A nanobody against a Holophagaceae carrier domain

The surface that the nanobody covers on this carrier domain-containing protein from Holophagaceae is formed mainly by one face of its first helix and the segment that follows. It offers long polar and charged side chains beside a patch of aromatic rings.

Target: MPPKTQDEILQWVRAALKTNFQLDPRSVHLDSNLFTDLGLDSIDEVELAQHMQEFTGRRLAPDDFRVLCTVEDVVLSVQKMLEA

Starting nanobody: QVQLQESGGGLVQPGGSLRLSCAASGSTISDYDMGWYRQDPGKGRELVALITTYGYTGYAGSVKGRFTISRDNAKNTVYLEMSSLKPEDTAVYYCNALLYYGDRYGEEFWGQGTQVTVSS

Predicted complex (target, then binder):
Amino acid sequence: MPPKTQDEILQWVRAALKTNFQLDPRSVHLDSNLFTDLGLDSIDEVELAQHMQEFTGRRLAPDDFRVLCTVEDVVLSVQKMLEA
Amino acid sequence: QVQLQESGGGLVQPGGSLRLSCAASGSTISDYDMGWYRQDPGKGRELVALITTYGYTGYAGSVKGRFTISRDNAKNTVYLEMSSLKPEDTAVYYCNALLYYGDRYGEEFWGQGTQVTVSS
């Protein structure tokens, strides 16, 4: 199977944010900060990490979770999880 | 410009099933994220389900496990299979199309709605 592209992963991120946090995907960009731009709190970030694990079927490493700040960080972490 | 026409609504008893259809015209839906929203009188529209151009699906927590969204790009149609229906699922259901450019979203379009009533 071909690996998922970053664009495909970004679409999933936008869909997950819309579904679970009611965020408008038109306002979600790679450089969007999860906290200051999208308004997530620490509980929401834990919930997002759970959705990442459900989506990939893989574990999110604690070091990778600790550095999630932007949507791009989420995309790259999902990509790393899928490649493991 | 895409035009959306919902069908398949009606009256059903609790525990029953319905299949909603959303027929699209004017453009292919292959470039659109498609969704179903619902609205009670006097309230805002609530996202029920979405399906992206890549096929990823998402569901509102209240319908997860009971509803299934699907798309058939060849028929230019989106479906919502509803099972184990409850009185709280009673609403007008709207089809939604959101244009996807591969890195961003564009214009959003809505259908006229179809009534679903779940009553004993």

Residues are numbered sequentially along each chain, without an antibody numbering scheme. All structures and shifts in binding are computed, and none has been checked by measurement.

At the start, the binder's CDR2 lies against target Gln11, Trp12 and Phe55, its framework meets target Lys18, and CDR3 covers target Arg14, Pro25 and Arg26. Each mutant alters the binder and is compared with the working design, the best so far.

1. Predicted binding after Y105D is far worse than that of the starting design. The CDR3 tyrosine rests on target Arg14, Pro25 and Arg26, whereas the mutant has no reliable placement. Although aspartate complements arginine in charge, it probably cannot replace the broad surface of a ring.

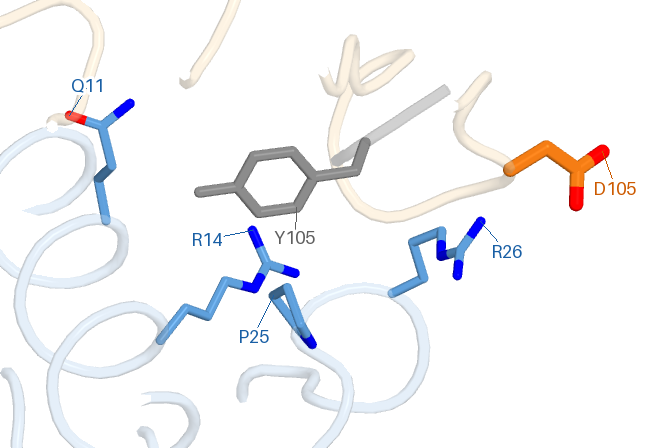
Y105D laid onto the earlier pose near target Gln11, Arg14, Pro25 and Arg26, with the old side chain gray, the new one orange and target residues blue. Dashes in these pictures mark polar contacts in a single prediction; a bond that most other predictions lack is treated as absent in the text.

2. Following N96Q, the modelled complex is about equally stable. Asn96 in CDR3 only grazes target Lys18, while the longer glutamine hydrogen-bonds to it, and binder Tyr56 gains contact with target Ala15. The new bond may merely replace one to water. The change is not kept.

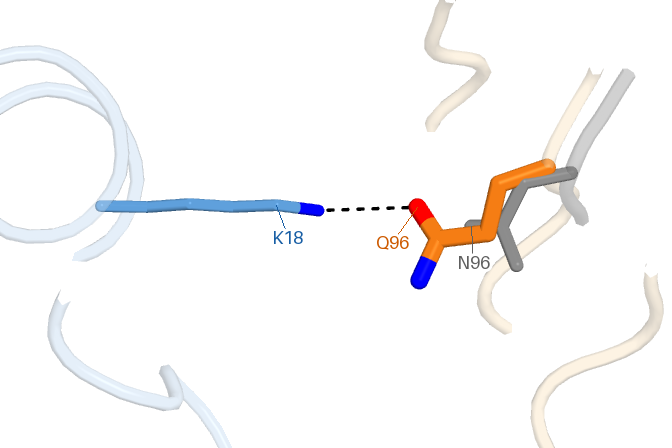
N96Q beside target Lys18.

3. Y54F/Y59M, in CDR2, is predicted to strengthen binding. Tyr54 lies on target Glu8 and Gln11, with a backbone hydrogen bond to the latter. Phenylalanine loses that bond but settles against target Gln11, Trp12 and Phe55, a largely aromatic setting that plausibly suits a ring without a hydroxyl. Position 59 skims target Thr19 either way, and binder Tyr56 gains target Ala15. The two changes cannot be credited separately, and both enter the working design.

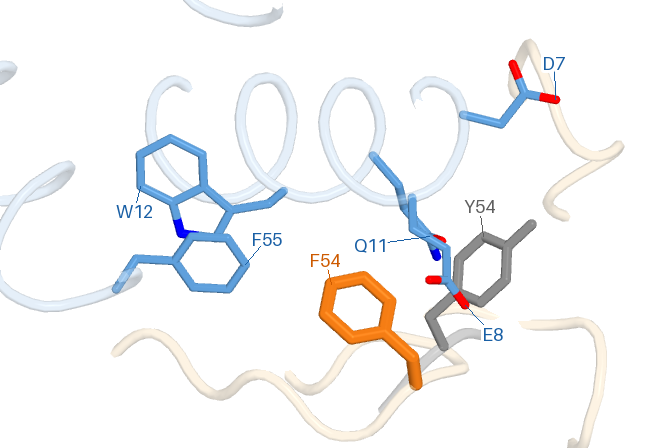
Y54F among target Glu8, Gln11, Trp12 and Phe55.

4. The computed verdict on T53S is reduced binding. Both threonine and serine at this CDR2 position hydrogen-bond to target Gln11, and binder Phe54 adds contact with target Glu8. The contacts do not explain the loss, and threonine stays.

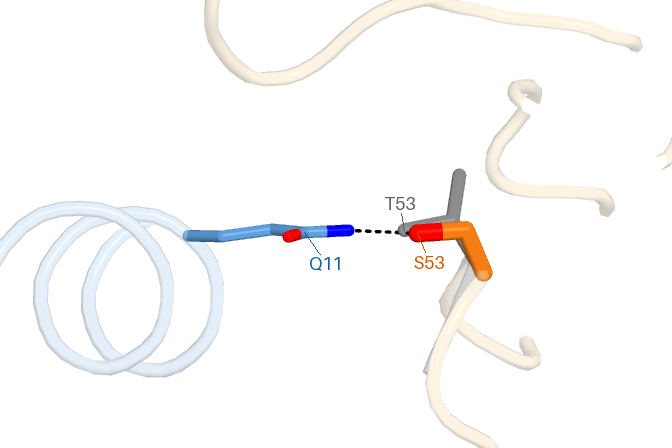
T53S beside target Gln11.

5. Modelled with the target, the L50I/F54Q mutant is seemingly a much weaker binder. Isoleucine preserves the CDR2 leucine's contacts with target Ala15 and Lys18. Gln54, however, abandons target Gln11, Trp12 and Phe55 for Glu8, and binder Tyr56 shifts from target Ala15 to Lys4. Loss of aromatic packing is the likelier cause, though neither change is tested alone. Both are dropped.

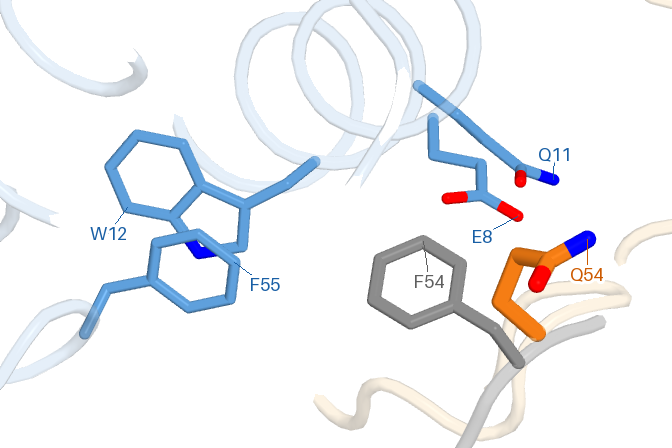
F54Q with target Glu8, Gln11, Trp12 and Phe55.

6. L98I appears beneficial to predicted binding. Leu98 in CDR3 brushes target Lys18, Pro25 and Arg26, while isoleucine makes no lasting contact. Elsewhere, binder Thr53 adds packing and a backbone hydrogen bond to target Gln11, and binder Tyr37 trades its hydrogen bond to target Lys18 for packing. Hydrogen bonds from binder Asp33 to target Gln11 and from binder Tyr100 to the target Asp7 backbone disappear. The benefit may be indirect, with the β-branched side chain reseating the loops. Ile98 joins the working design.

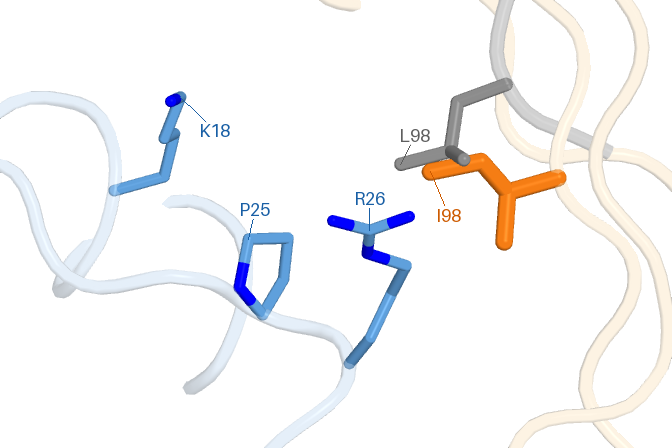
L98I near target Lys18, Pro25 and Arg26.

7. Binding after D33S/F54L is expected to be far worse than that of the working design. Asp33 in CDR1 scarcely reaches target Gln11, whereas Phe54 now nestles among target Pro3, Glu8, Trp12 and Phe55. The mutant cannot be placed with confidence and is discarded. Leucine may be a poor substitute for a flat ring, although the serine could contribute.

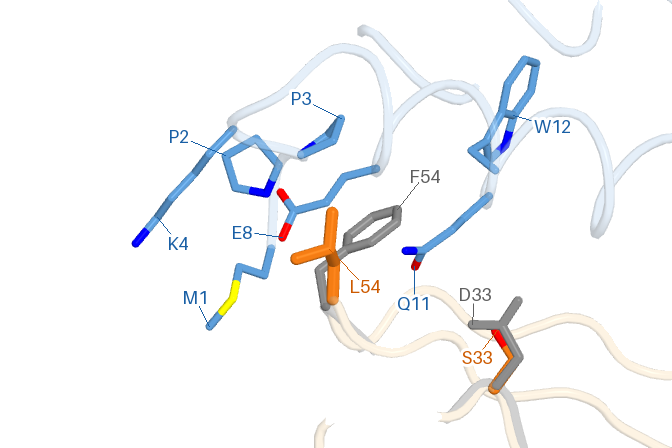
D33S/F54L laid onto the earlier pose near target Pro3, Glu8, Gln11 and Trp12.

8. Following D103E/Y105P, the computed complex is much less stable. Asp103 in CDR3 lies against target His29 and Leu30 and forms backbone-mediated hydrogen bonds with both and with Arg14. Glutamate keeps only the Arg14 bond and Leu30 packing. Pro105 touches target His29 in place of the tyrosine's Arg26, and binder Thr52 and Thr53 loosen on target Gln11. The longer acid, the rigid proline or both probably distort the loop, and neither is kept.

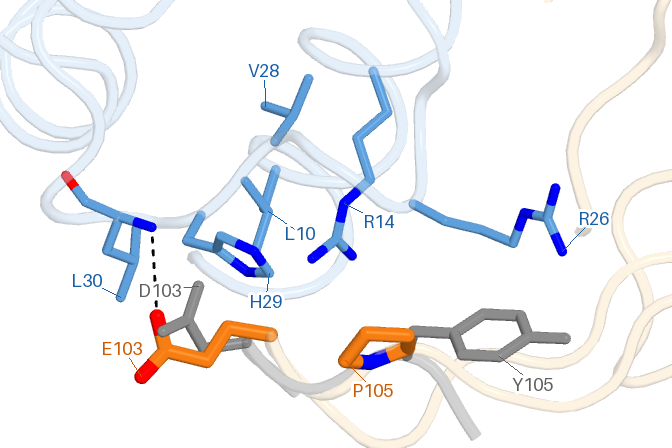
D103E/Y105P with target Arg14, Arg26, His29 and Leu30.

9. Y56L greatly weakens modelled binding. This CDR2 tyrosine spans target Trp12, Ala15 and Phe55, and with leucine no dependable complex emerges. Hydrophobicity alone seems insufficient where a ring can reach across the patch, so tyrosine stays.

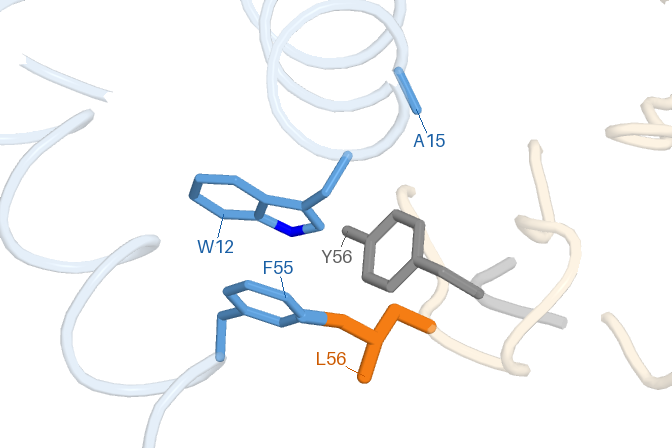
Y56L beside target Trp12, Ala15 and Phe55.

10. For G58T/E108W, the predicted verdict is sharply reduced binding. Gly58 in CDR2 lies at the edge of target Thr19, and Glu108 in CDR3 forms a salt bridge with target Arg26. The mutant's position is uncertain. Tryptophan removes the charge pairing and threonine adds bulk, so either could be responsible, and both are dropped.

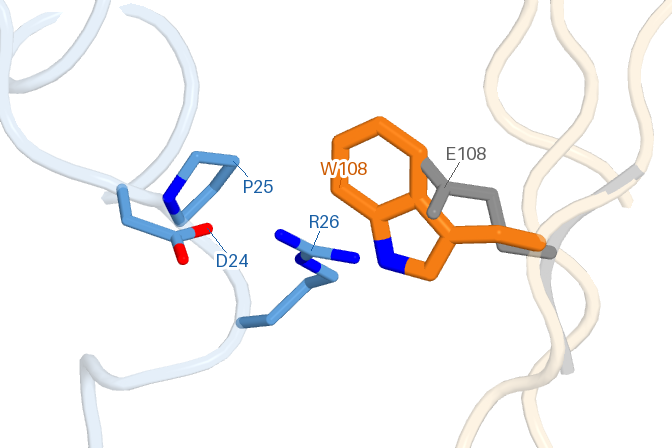
E108W laid onto the earlier pose near target Asp24, Pro25 and Arg26.

11. The T53V mutant looks a far weaker binder in the model. Thr53 packs against target Gln11 and hydrogen-bonds to it through side chain and backbone. Valine, nearly the same shape, yields no convincing placement and is rejected. The comparison suggests that the hydroxyl matters opposite the glutamine amide.

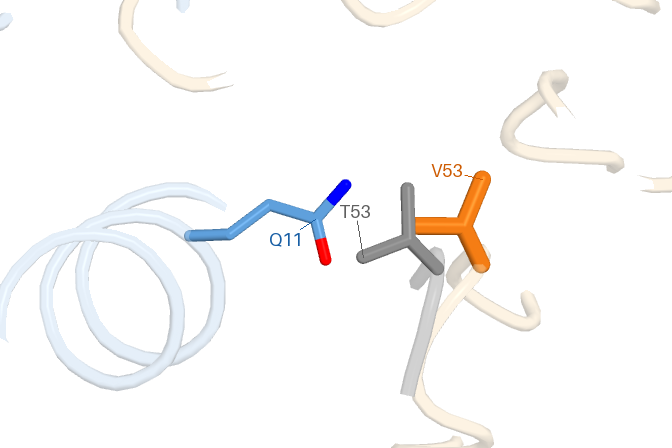
T53V beside target Gln11.

12. G102S/E108D, in CDR3, appears detrimental to computed binding. The Gly102 backbone hydrogen-bonds to target Arg14, while serine loses this bond and merely skims target Asp7. Asp108 retains the salt bridge to target Arg26. Binder Asp33, Tyr37 and Tyr100 recover the hydrogen bonds lost in mutant 6, as binder Thr52 and Thr53 loosen on target Gln11. The loop may need glycine's flexibility, though the shorter acid could also matter. Neither change is kept.

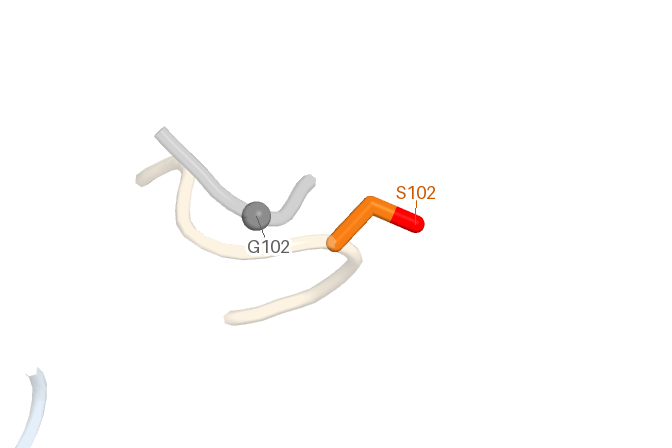
G102S, with the old binder laid onto the new pose and no target residue close enough to be drawn.

13. Predicted binding after D33E is on par with that of the working design. Aspartate hardly touches target Gln11, whereas the longer glutamate forms a salt bridge with target Lys18. Binder Tyr37 loses its packing on that lysine, which may cancel the gain. Aspartate stays.

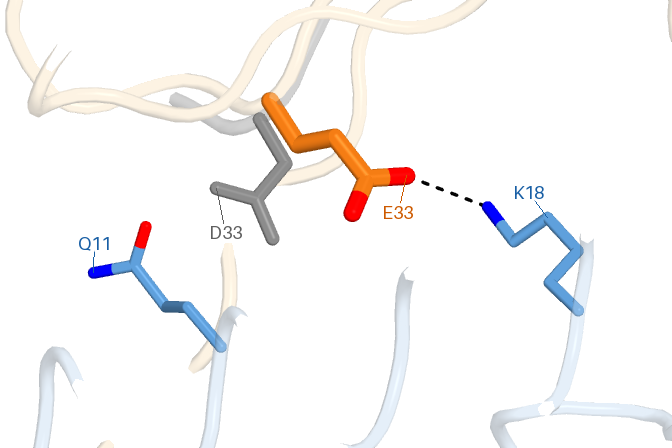
D33E with target Gln11 and Lys18.

14. Following L50F/M59R, the complex is predicted to be far less stable. Leu50 touches target Ala15 and Lys18, but phenylalanine keeps only Ala15. Position 59 remains marginal to target Thr19. Binder Tyr37 gains a hydrogen bond to target Lys18, while binder Thr52 and Thr53 lose packing on target Gln11. The ring may wedge CDR2 away, or arginine may be unwelcome near the lysine. Both are discarded.

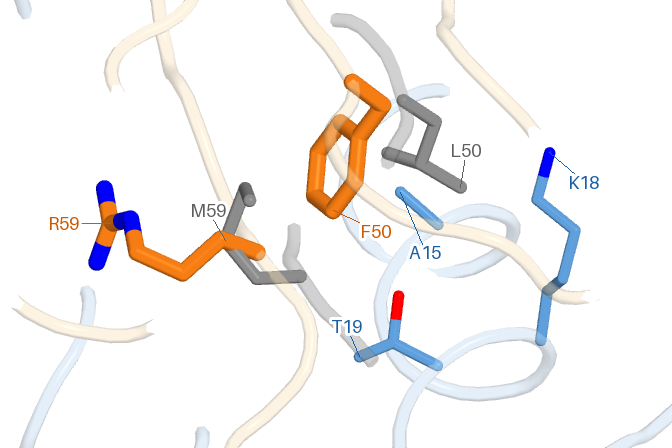
L50F/M59R with target Ala15, Lys18 and Thr19.

15. T53S/Y100F strengthens computed binding. Ser53 keeps a hydrogen bond to target Gln11 but gives up threonine's packing and backbone bond, and binder Thr52 also loses its packing there. In CDR3, Phe100 extends the tyrosine's contacts with target Arg14 and Pro25 to Arg26. Binder Asp103 gains a salt bridge to target Arg14, Ile98 reaches target Arg26, and Asp33 bonds to target Gln11 again. Since T53S alone is unfavorable in mutant 4, better seating of CDR3 by Phe100 is a plausible cause, but the background differs and Y100F is never tested alone. Both enter the working design.

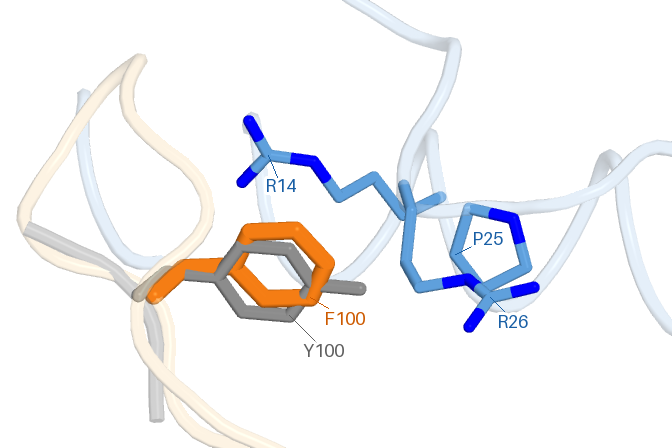
Y100F against target Arg14, Pro25 and Arg26.

16. The verdict on D33R/F54I is greatly reduced binding in the model. Asp33 hydrogen-bonds to target Gln11, and Phe54 is enclosed by target Pro2, Pro3, Glu8, Gln11, Trp12 and Phe55. No trustworthy arrangement is found for the mutant. Arginine brings positive charge toward target Lys18 and isoleucine removes the ring; either might be costly, and neither is kept.

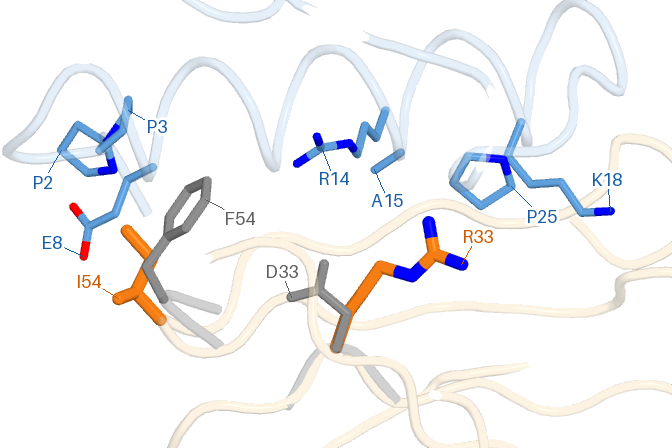
D33R/F54I laid onto the earlier pose near target Pro3, Glu8, Arg14 and Lys18.

17. The modelled F54R mutant is seemingly a far weaker binder. It replaces the ring in the same pocket and has no well-defined placement. Even with target Glu8 nearby, a flexible charged chain apparently suits the prolines and aromatic rings poorly. This isolated change supports the reading of mutants 5, 7 and 16, and phenylalanine stays.

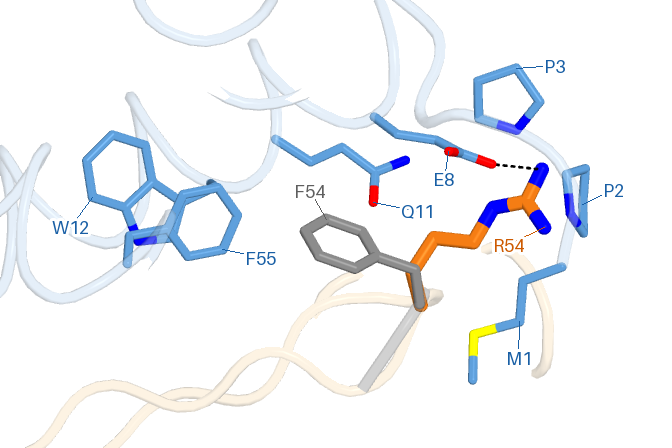
F54R near target Pro2, Pro3, Glu8, Gln11, Trp12 and Phe55.

The best design overall is mutant 15, which carries T53S/Y54F/Y59M/L98I/Y100F. It is predicted to bind far better than the starting nanobody, with a confidently modelled interface.

Final nanobody: QVQLQESGGGLVQPGGSLRLSCAASGSTISDYDMGWYRQDPGKGRELVALITSFGYTGMAGSVKGRFTISRDNAKNTVYLEMSSLKPEDTAVYYCNAILFYGDRYGEEFWGQGTQVTVSS

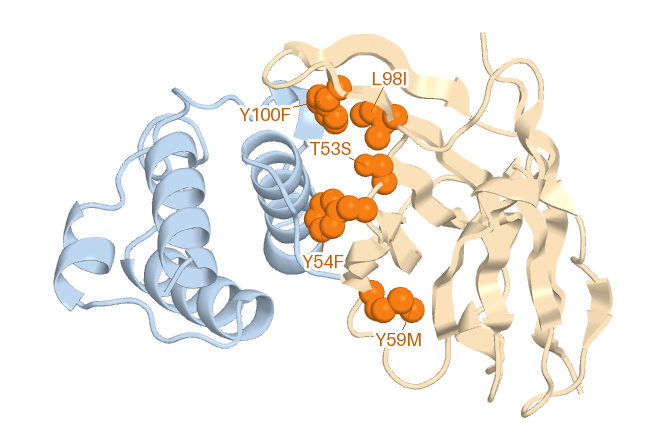
The whole final complex, with the target pale blue, the binder pale orange and side chains that differ from the start as orange spheres.

On this target, the predictions favor aromatic rings at binder positions 54 and 56, against the patch around target Trp12 and Phe55, and a hydroxyl at 53 for target Gln11. The best design also holds Leu50 against target Ala15 and Lys18. In CDR3, the predictions favor isoleucine at 98 and rings at 100 and 105 over the target's Arg14, Pro25 and Arg26 surface. Gly102 and Asp103 supply bonds to target Arg14 and the His29–Leu30 loop, and an acid at 108 pairs with target Arg26, although these positions are probed only in double mutants.

The models argue against aliphatic or charged replacements for the rings at 54, 56 and 105, against losing the hydroxyl at 53 and, less certainly, against extra bulk at 50 or 102. Added polar bonds to target Lys18 bring no predicted gain.